# Mutations in a minibinder against a PaaI family thioesterase

The target is a PaaI family thioesterase from Planctomycetota.

Target sequence: MTAESTPNNPPPQRDWAQNRFATLLHLPPLEMRDGGARMEFVVEEIHLRPGGVVHGGVFATVLDTVTGYVGYIVGPPNHEVLTMQLNVNMTSTAKLGDRLIATAKALHSGRRTAVVHGELRRDDGKLLATGSATLFYVKGEISS

Starting binder: PKELEELLKTLSPKDAAVVRKVADELEKLYGGYSLKFEFEDGEVKAYFYNKDGQHVITLVFKV

Modelled complex:
């Protein structure tokens, strides 16, 4: 199954090990189903801002990640996915030990662009944030 | 790989295309992958790992 391929190719955009920012934040790989995405993680100390609640940037990172992966899955082969717009509305806070579930699903997928809706909820269903992403497809690979 | 061929037999053409897209990109661009899958409650979950054994993504389909 594992065979040496061309060594000059950059890692694919969707190789989670190459998502250094997500792994720095201890975010796990995604589950993709029916053109949607799901990520589940537990809030750790590294996610907190002063005051003991989750930093809003973590919500934004998680939402950007799940919406981007939806764009990748629904998009054309041999294209990279770039976020052109990310709008995040934060409706509640989260704290240490909370189990958070991020989901995303495409609202529109075209040849050049996609629009993807995302939500971040606590495991009891409480909405913490919503995201709306406009994604752009570029031919070829842009990853490292 | 045998796991890929076995998985593809259970999938619709649309779902198989997604699996092949991920597999091709990991093979061509990263130099390899491994795959494990399981069936549960009318679904198949396919776990992809890079050549270093790190979990990359899970794809889930209804069967």
């Amino acid at each position: 199954m594992t065979a040496e391929s061309t060594p000059n190719n950059p890692p694919p955009q969707r190789d989670w090990a190459q998502n250094r920012f997500a792994t720095l934040l201890h975010l796990p790989p995604l589950e993709m189903r029916d053109g949607g995405a799901r990520m589940e993680f537990v809030v750790e100390e590294i996610h907190l801002r002063p005051g003991g609640v989750v930093h809003g940037g973590v919500f934004a990172t998680v939402l950007d990640t799940v919406t981007g992966y939806v764009g990748y899955i629904v998009g054309p082969p041999n294209h990279e996915v770039l976020t052109m717009q990310l709008n995040v509305n934060m409706t509640s806070t989260a704290k240490l030990g909370d189990r958070l579930i991020a989901t995303a699903k495409a609202l529109h997928s075209g040849r050049r662009t996609a629009v993807v809706h995302g939500e971040l909820r606590r495991d009891d269903g409480k909405l913490l944030a919503t995201g709306s992403a406009t994604l752009f497809y570029v031919k070829g690979e842009i990853s490292s | 790989p045998k796991e890929l061929e076995e998985l593809l037999k259970t999938l619709s053409p649309k779902d198989a295309a997604v699996v092949r897209k991920v597999a091709d990109e990991l093979e061509k661009l990263y130099g390899g992958y491994s795959l494990k899958f399981e069936f549960e409650d009318g679904e198949v979950k396919a776990y992809f790992y890079n050549k270093d054994g790190q979990h990359v993504i899970t794809l889930v389909f209804k069967v």

All structures and effects come from computing and comparing predicted complexes, and none is measured.

## K2->V and L29->Q

Together, K2->V and L29->Q are expected to leave binding about as it is. Binder position 2, in the first helix, makes no lasting target contact with either side chain. In the loop after the second helix, Q29 rests on target P12 as the leucine does, suggesting that this contact tolerates a polar residue. The starting design remains the running best.

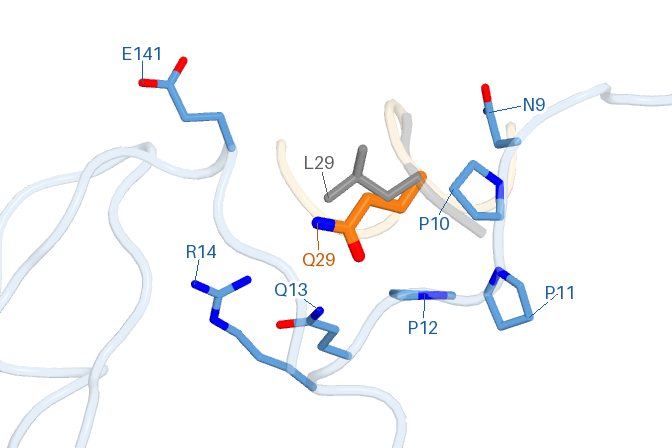
L29->Q beside target P11, P12 and R14, with the old side chain in gray, the new one in orange and target residues in blue. Throughout, dashed lines are the polar contacts of just the one model drawn; a bond that most other predictions lack is treated as absent in the text.

## Y30->L and I57->K

For the binder carrying Y30->L and I57->K, the predicted association with the target is disfavored relative to the running best. Beforehand, binder loop residue Y30 lies against target P12 and D15, and I57, in the binder's third strand, against target M32 and Y69. The mutant cannot be placed reliably on the target. A charged lysine in that largely nonpolar patch is a plausible cause, although the pairing prevents a firm attribution.

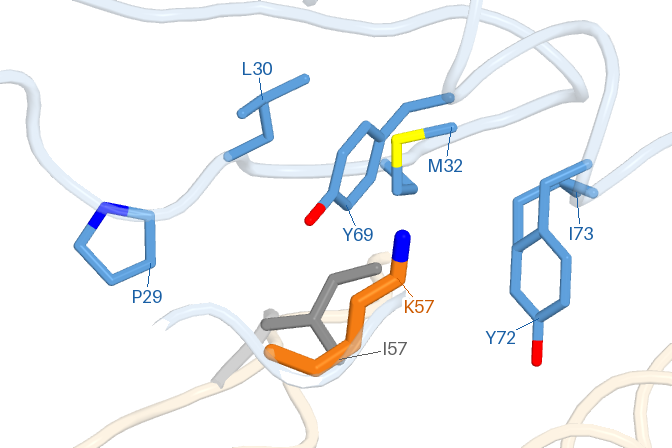
I57->K laid onto the earlier design's pose, near target M32, Y69 and I73.

## E27->Y and Y30->W

As far as predicted binding goes, E27->Y with Y30->W is roughly neutral. Binder position 27 stays out of contact, while the larger W30 covers target P10, P11 and P12 instead of P12 and D15. The binder shifts: its Y33 gains a hydrogen bond to the target's P12 backbone, but its V18 leaves target I73 and its K21 leaves target Y72. Gains and losses may cancel, and neither mutation is kept.

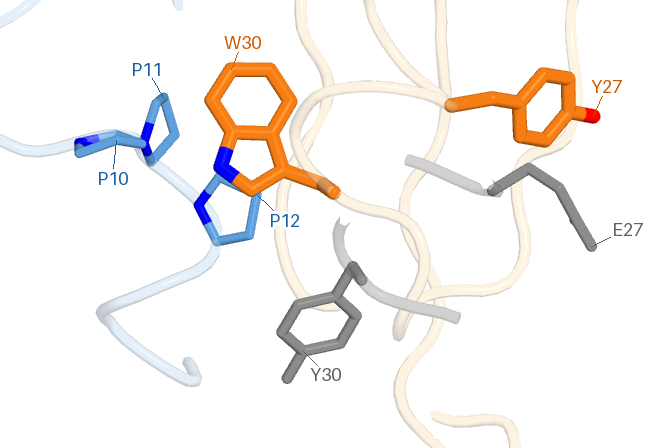
Y30->W and E27->Y with target P10, P11 and P12, the old binder laid onto the new pose.

## E43->L and V56->A

Against the target, the mutant with E43->L and V56->A is predicted to perform worse than the running best. Leucine cannot make the salt bridge that E43, in the binder's second strand, forms with target R33. Alanine trims the third-strand side chain that rests on target D15. No dependable bound arrangement emerges, and either change could be responsible.

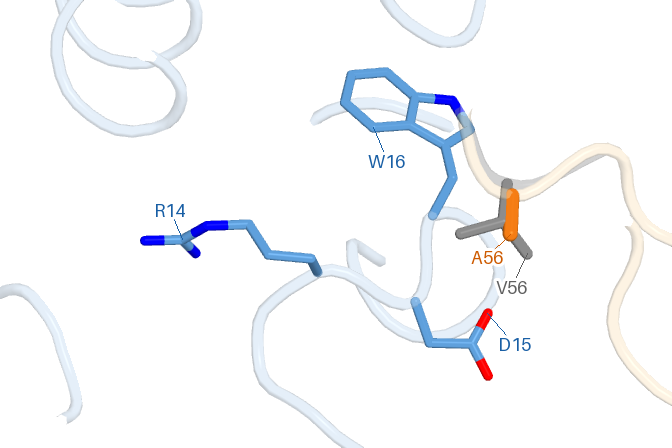
V56->A laid onto the earlier design's pose, near target R14, D15 and W16.

## E25->D

For E25->D, computed binding to the target shows a gain over the running best. In the binder's second helix, aspartate keeps the glutamate's hydrogen bond and packing with target Y72 and adds a salt bridge to target R14. Binder K21 also gains a hydrogen bond to the target's I73 backbone, although binder L29 and Q54 lose their packing. The shorter side chain may seat the carboxylate and its helix more favorably. This mutant becomes the running best.

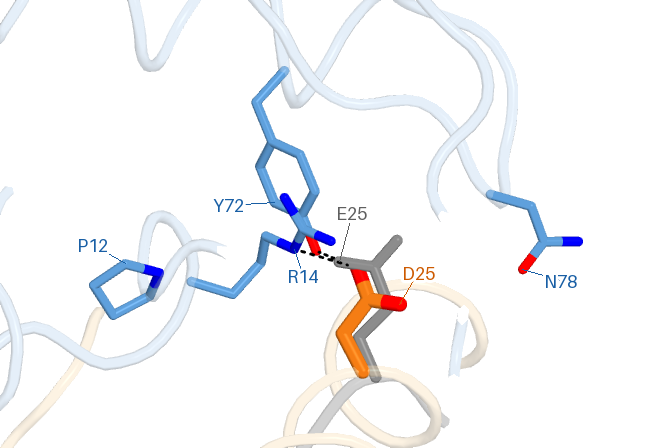
E25->D among target P12, R14, Y72 and N78.

## D24->T

In this binder, D24->T does not appreciably alter predicted binding. Neither side chain at this second-helix position holds a contact with the target. Neighboring D25 picks up packing and a backbone hydrogen bond with target W16, but these bring no evident benefit, so the binder keeps D24.

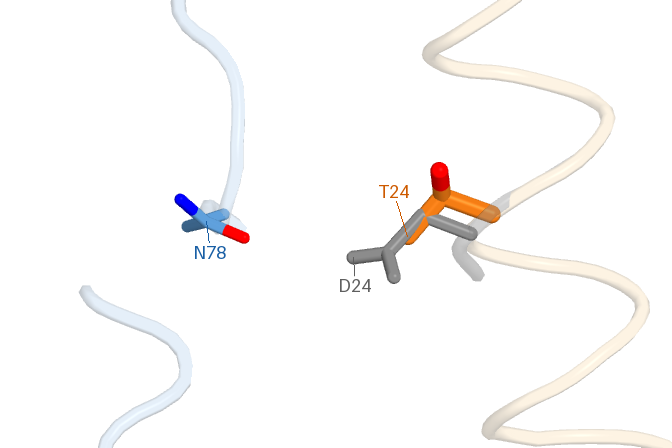
D24->T with target N78.

## D25->W

D25->W is expected to weaken binding greatly. The binder's aspartate engages target R14 and Y72, whereas the tryptophan mutant has no well-defined placement. The indole removes the negative charge and adds considerable bulk, and both changes probably sit poorly at a site that suits a compact carboxylate.

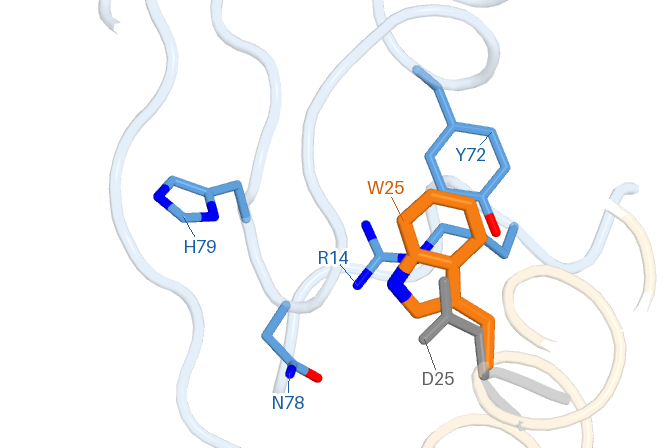
D25->W laid onto the earlier design's pose, near target R14, Y72, N78 and H79.

## V19->A and Y30->V

With V19->A and Y30->V, the modelled association is favored over that of the running best. Binder position 19, in the second helix, has no stable target contact before or after. Binder V30 retains the tyrosine's contact with target D15 but gives up P12 and R14, while binder L26 now meets target R14 and binder Q54 regains target A17. A smaller loop residue may let this target segment settle against the helix, though A19 could contribute indirectly. Both mutations are carried forward.

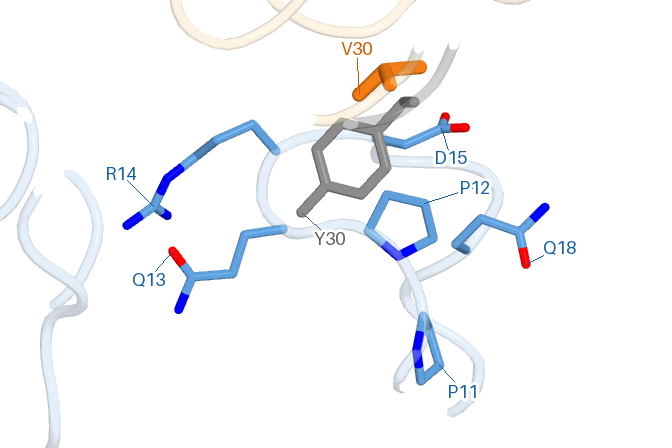
Y30->V beside target P12, R14 and D15.

## K45->Y

For binding to the target, K45->Y is predicted to be strongly detrimental. K45, in the binder's second strand, sits near the like charge of target R33, and tyrosine replaces that apparent repulsion with a hydrogen bond. The local change therefore does not explain the result. Farther away, binder L29 gains target W16, but binder K21 loses packing on target I73 and P77, and binder L26 leaves target R14. Those losses may outweigh the new bond, and K45 stays.

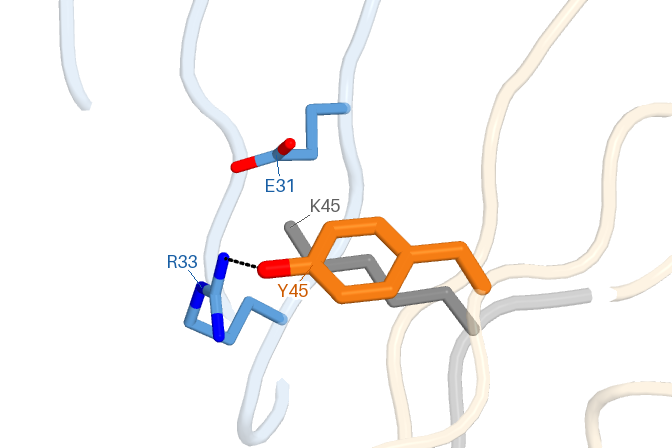
K45->Y beside target E31 and R33.

## V30->P and V60->I

The mutant with V30->P and V60->I is predicted to perform better against the target than the running best. Binder P30 makes no persistent contact, and its neighbor L29 takes over the packing on target D15. In the binder's third strand, I60 preserves the valine's backbone hydrogen bond to target M32 and its packing on E31 and R33. Proline may stiffen the loop, and isoleucine may cover those long target side chains more fully, but their effects cannot be separated. Both join the running best.

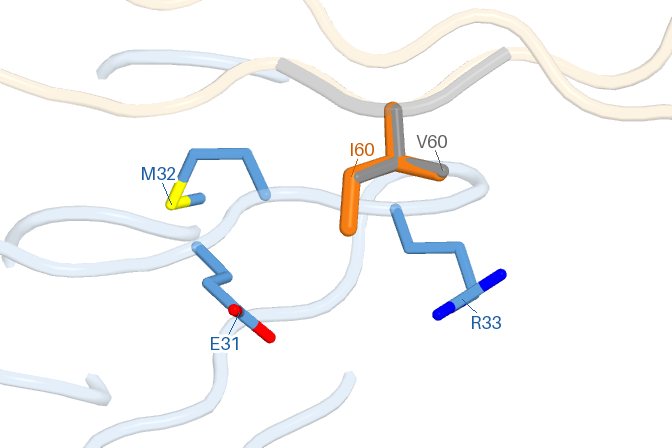
V60->I beside target E31, M32 and R33.

## K14->E

For K14->E, the computed binding result is near parity with the running best. This position in the binder's second helix does not engage the target as lysine or glutamate, which probably explains why reversing the charge matters so little. K14 is retained.

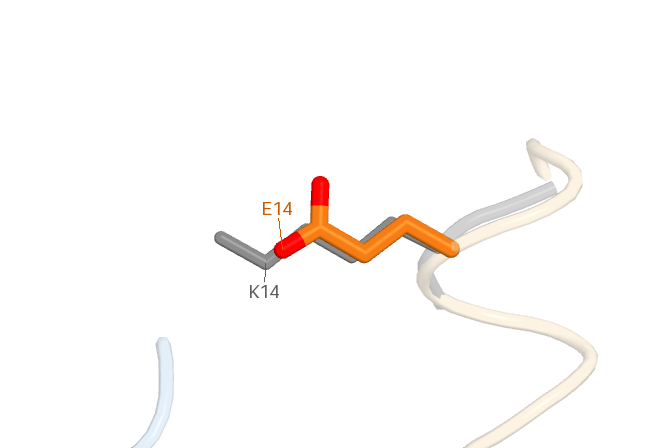
K14->E, with no target residue close enough to be drawn.

## S12->N

S12->N makes no appreciable difference to this binder's predicted binding. The mutation exchanges one small polar residue for another in the loop before the second helix, and neither has a lasting target contact. It is not carried forward.

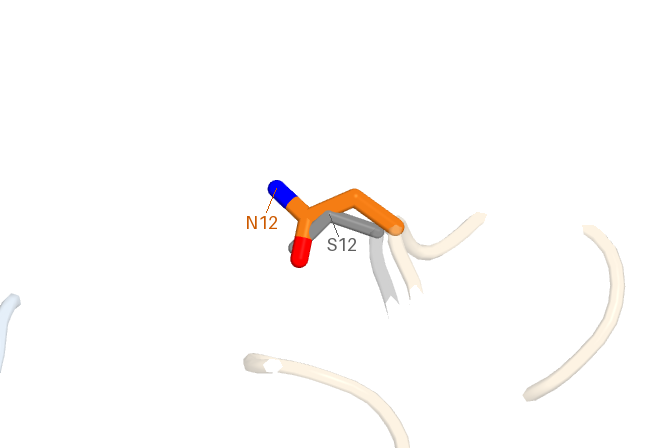
S12->N, with no target residue near enough to show.

## S12->N and K14->E

Combined, S12->N and K14->E are expected to leave binding essentially unchanged. Both binder positions remain off the interface, as in the single mutants, and there is no sign that they cooperate. The running best stays the same.

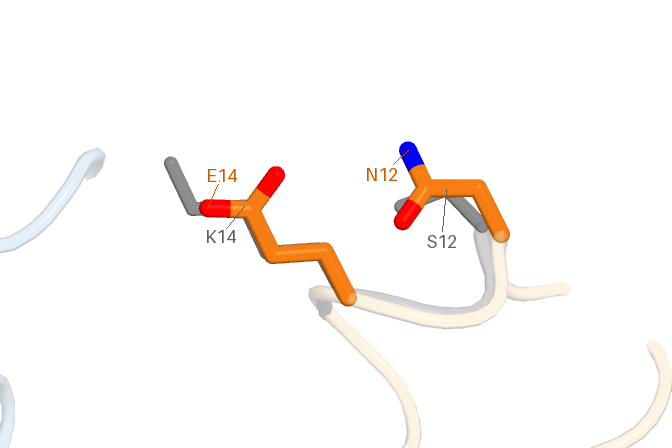
S12->N and K14->E, with no target residue within drawing range.

## L26->F

For the binder carrying L26->F, the modelled association is disfavored relative to the running best. Both leucine and phenylalanine reach from the second helix to target R14, and the mutant even adds packing between binder V56 and target W16. The contacts do not account for the loss, although a rigid ring may fit this space less well.

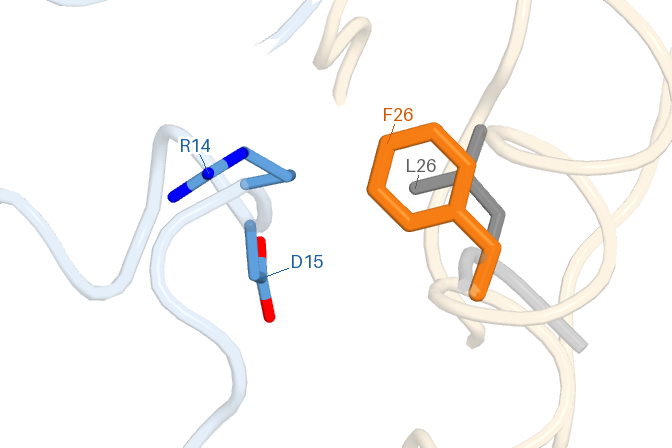
L26->F beside target R14 and D15.

## T58->Y

In terms of predicted binding, T58->Y is highly detrimental. Binder T58 pairs the third strand with the target through backbone hydrogen bonds to L30 and M32, and lies against target E31. With tyrosine, no reliable complex is predicted. Backbone bonds need no particular side chain in principle, so the large ring may be obstructing the close approach of the strands.

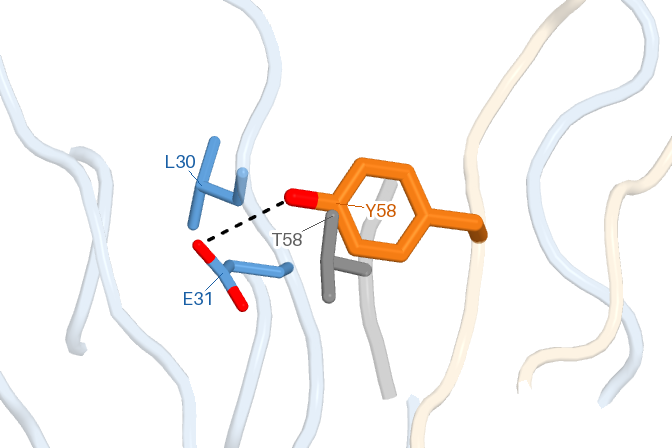
T58->Y with target L30 and E31.

## L59->W

Against the target, the L59->W mutant is expected to perform far worse than the running best. Binder L59 makes a hydrophobic contact from the third strand to target M32, while the mutant's position on the target is uncertain. Tryptophan is also hydrophobic, so its size and shape are the likelier problem.

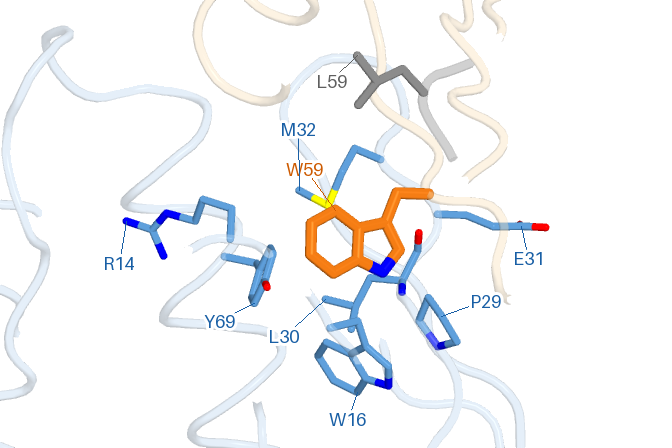
L59->W laid onto the earlier design's pose, near target W16, M32 and Y69.

## E43->P

Computed binding for E43->P shows a loss relative to the running best. The binder's salt bridge to target R33 gives way to a glancing contact. Losing the charge pair is the simplest explanation, but proline also lacks a backbone NH and may disturb the binder's second strand.

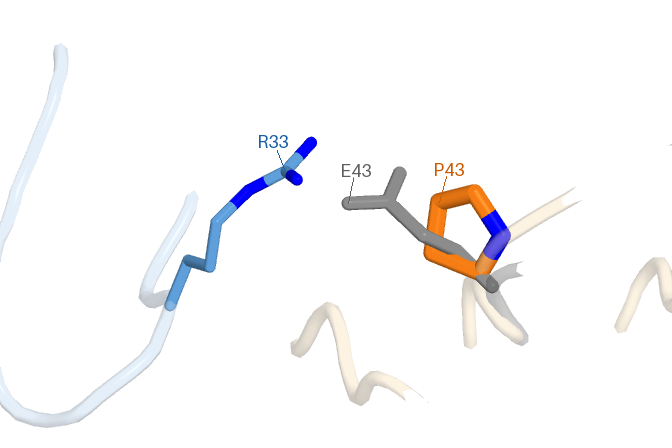
E43->P beside target R33.

## D25->S and V56->T

In this binder, D25->S with V56->T sharply reduces predicted binding. In the running best, D25 hydrogen-bonds to and lies against target Y72, though it no longer shows the salt bridge to R14. Serine keeps the hydrogen bond but rests on target R14 instead, while T56 still meets target D15. Binder K21 loses packing on target I73 and P77, and binder V22 leaves target Y72. This suggests a loosened helix, although the added polarity at position 56 may also count.

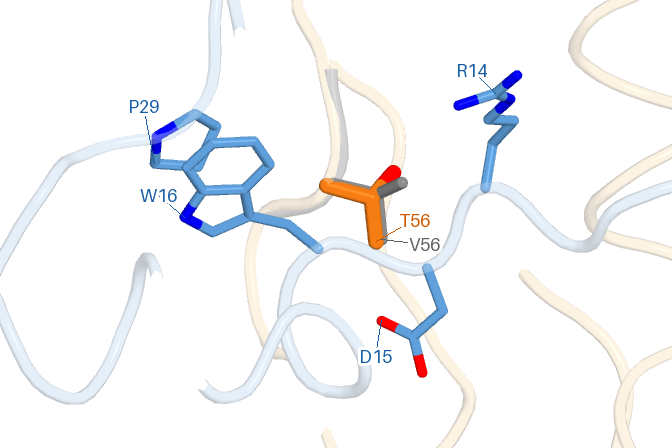
V56->T among target R14, D15, W16 and P29.

## E43->Q and I57->T

E43->Q with I57->T is expected to weaken binding severely. Glutamine removes the binder charge that pairs with target R33, and threonine offers target M32 and Y69 a smaller, more polar surface. The mutant finds no convincing placement. Both positions also feature in earlier unfavorable mutants, but neither mutation is isolated here, and neither is kept.

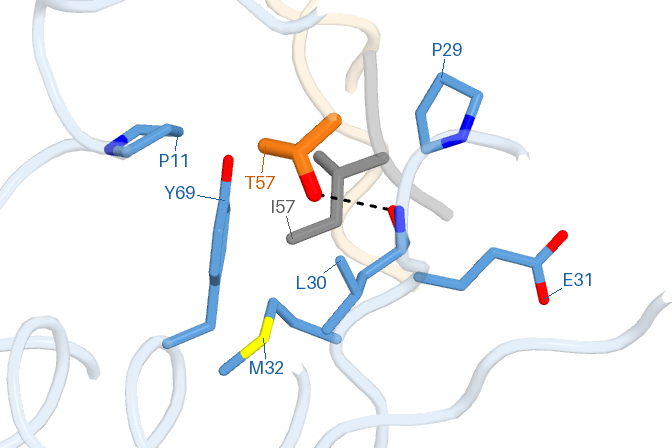
I57->T near target L30, M32 and Y69.

## The design with V19->A, E25->D, Y30->P and V60->I

The best design overall carries these four mutations, with position 30 reaching proline by way of valine. Its predicted binding is far better than that of the starting design, and its interface is modelled with confidence.

Final binder: PKELEELLKTLSPKDAAVARKVADDLEKLPGGYSLKFEFEDGEVKAYFYNKDGQHVITLIFKV

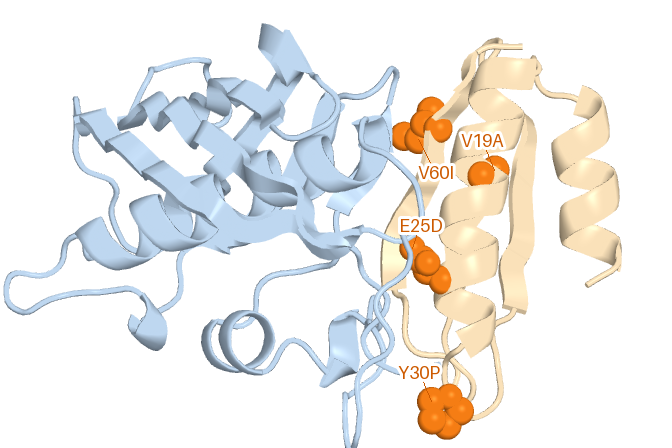
The whole final complex, with the target in pale blue, the binder in pale orange and the side chains that differ from the start as orange spheres.

## What this target wants from a binder

The predictions favor a binder strand paired with the target's backbone at L30 and M32, here through T58 and I60. Medium-sized aliphatic side chains suit it: I57 against target M32 and Y69, L59 against M32, and I60 against E31 and R33. Avoid large aromatics at binder positions 58 and 59. Polar residues at 57 and replacements for V56 also look risky, although that evidence comes only from double mutants.

The binder's second helix supplies the other main surface, with V18, K21, V22 and D25 gathered around target Y72 and I73. Aspartate is the favored residue among those tried at 25, and leucine is preferred to phenylalanine at 26. Facing target R33, the predictions favor an acidic binder residue at 43, and lysine over tyrosine at 45 despite the like charge.

Binder position 30 needs no aromatic ring, as valine and proline both appear in improved designs, each alongside another mutation. The changes tried at binder positions 2, 12, 14, 24 and 27 lie outside the contact surface and bring no predicted gain.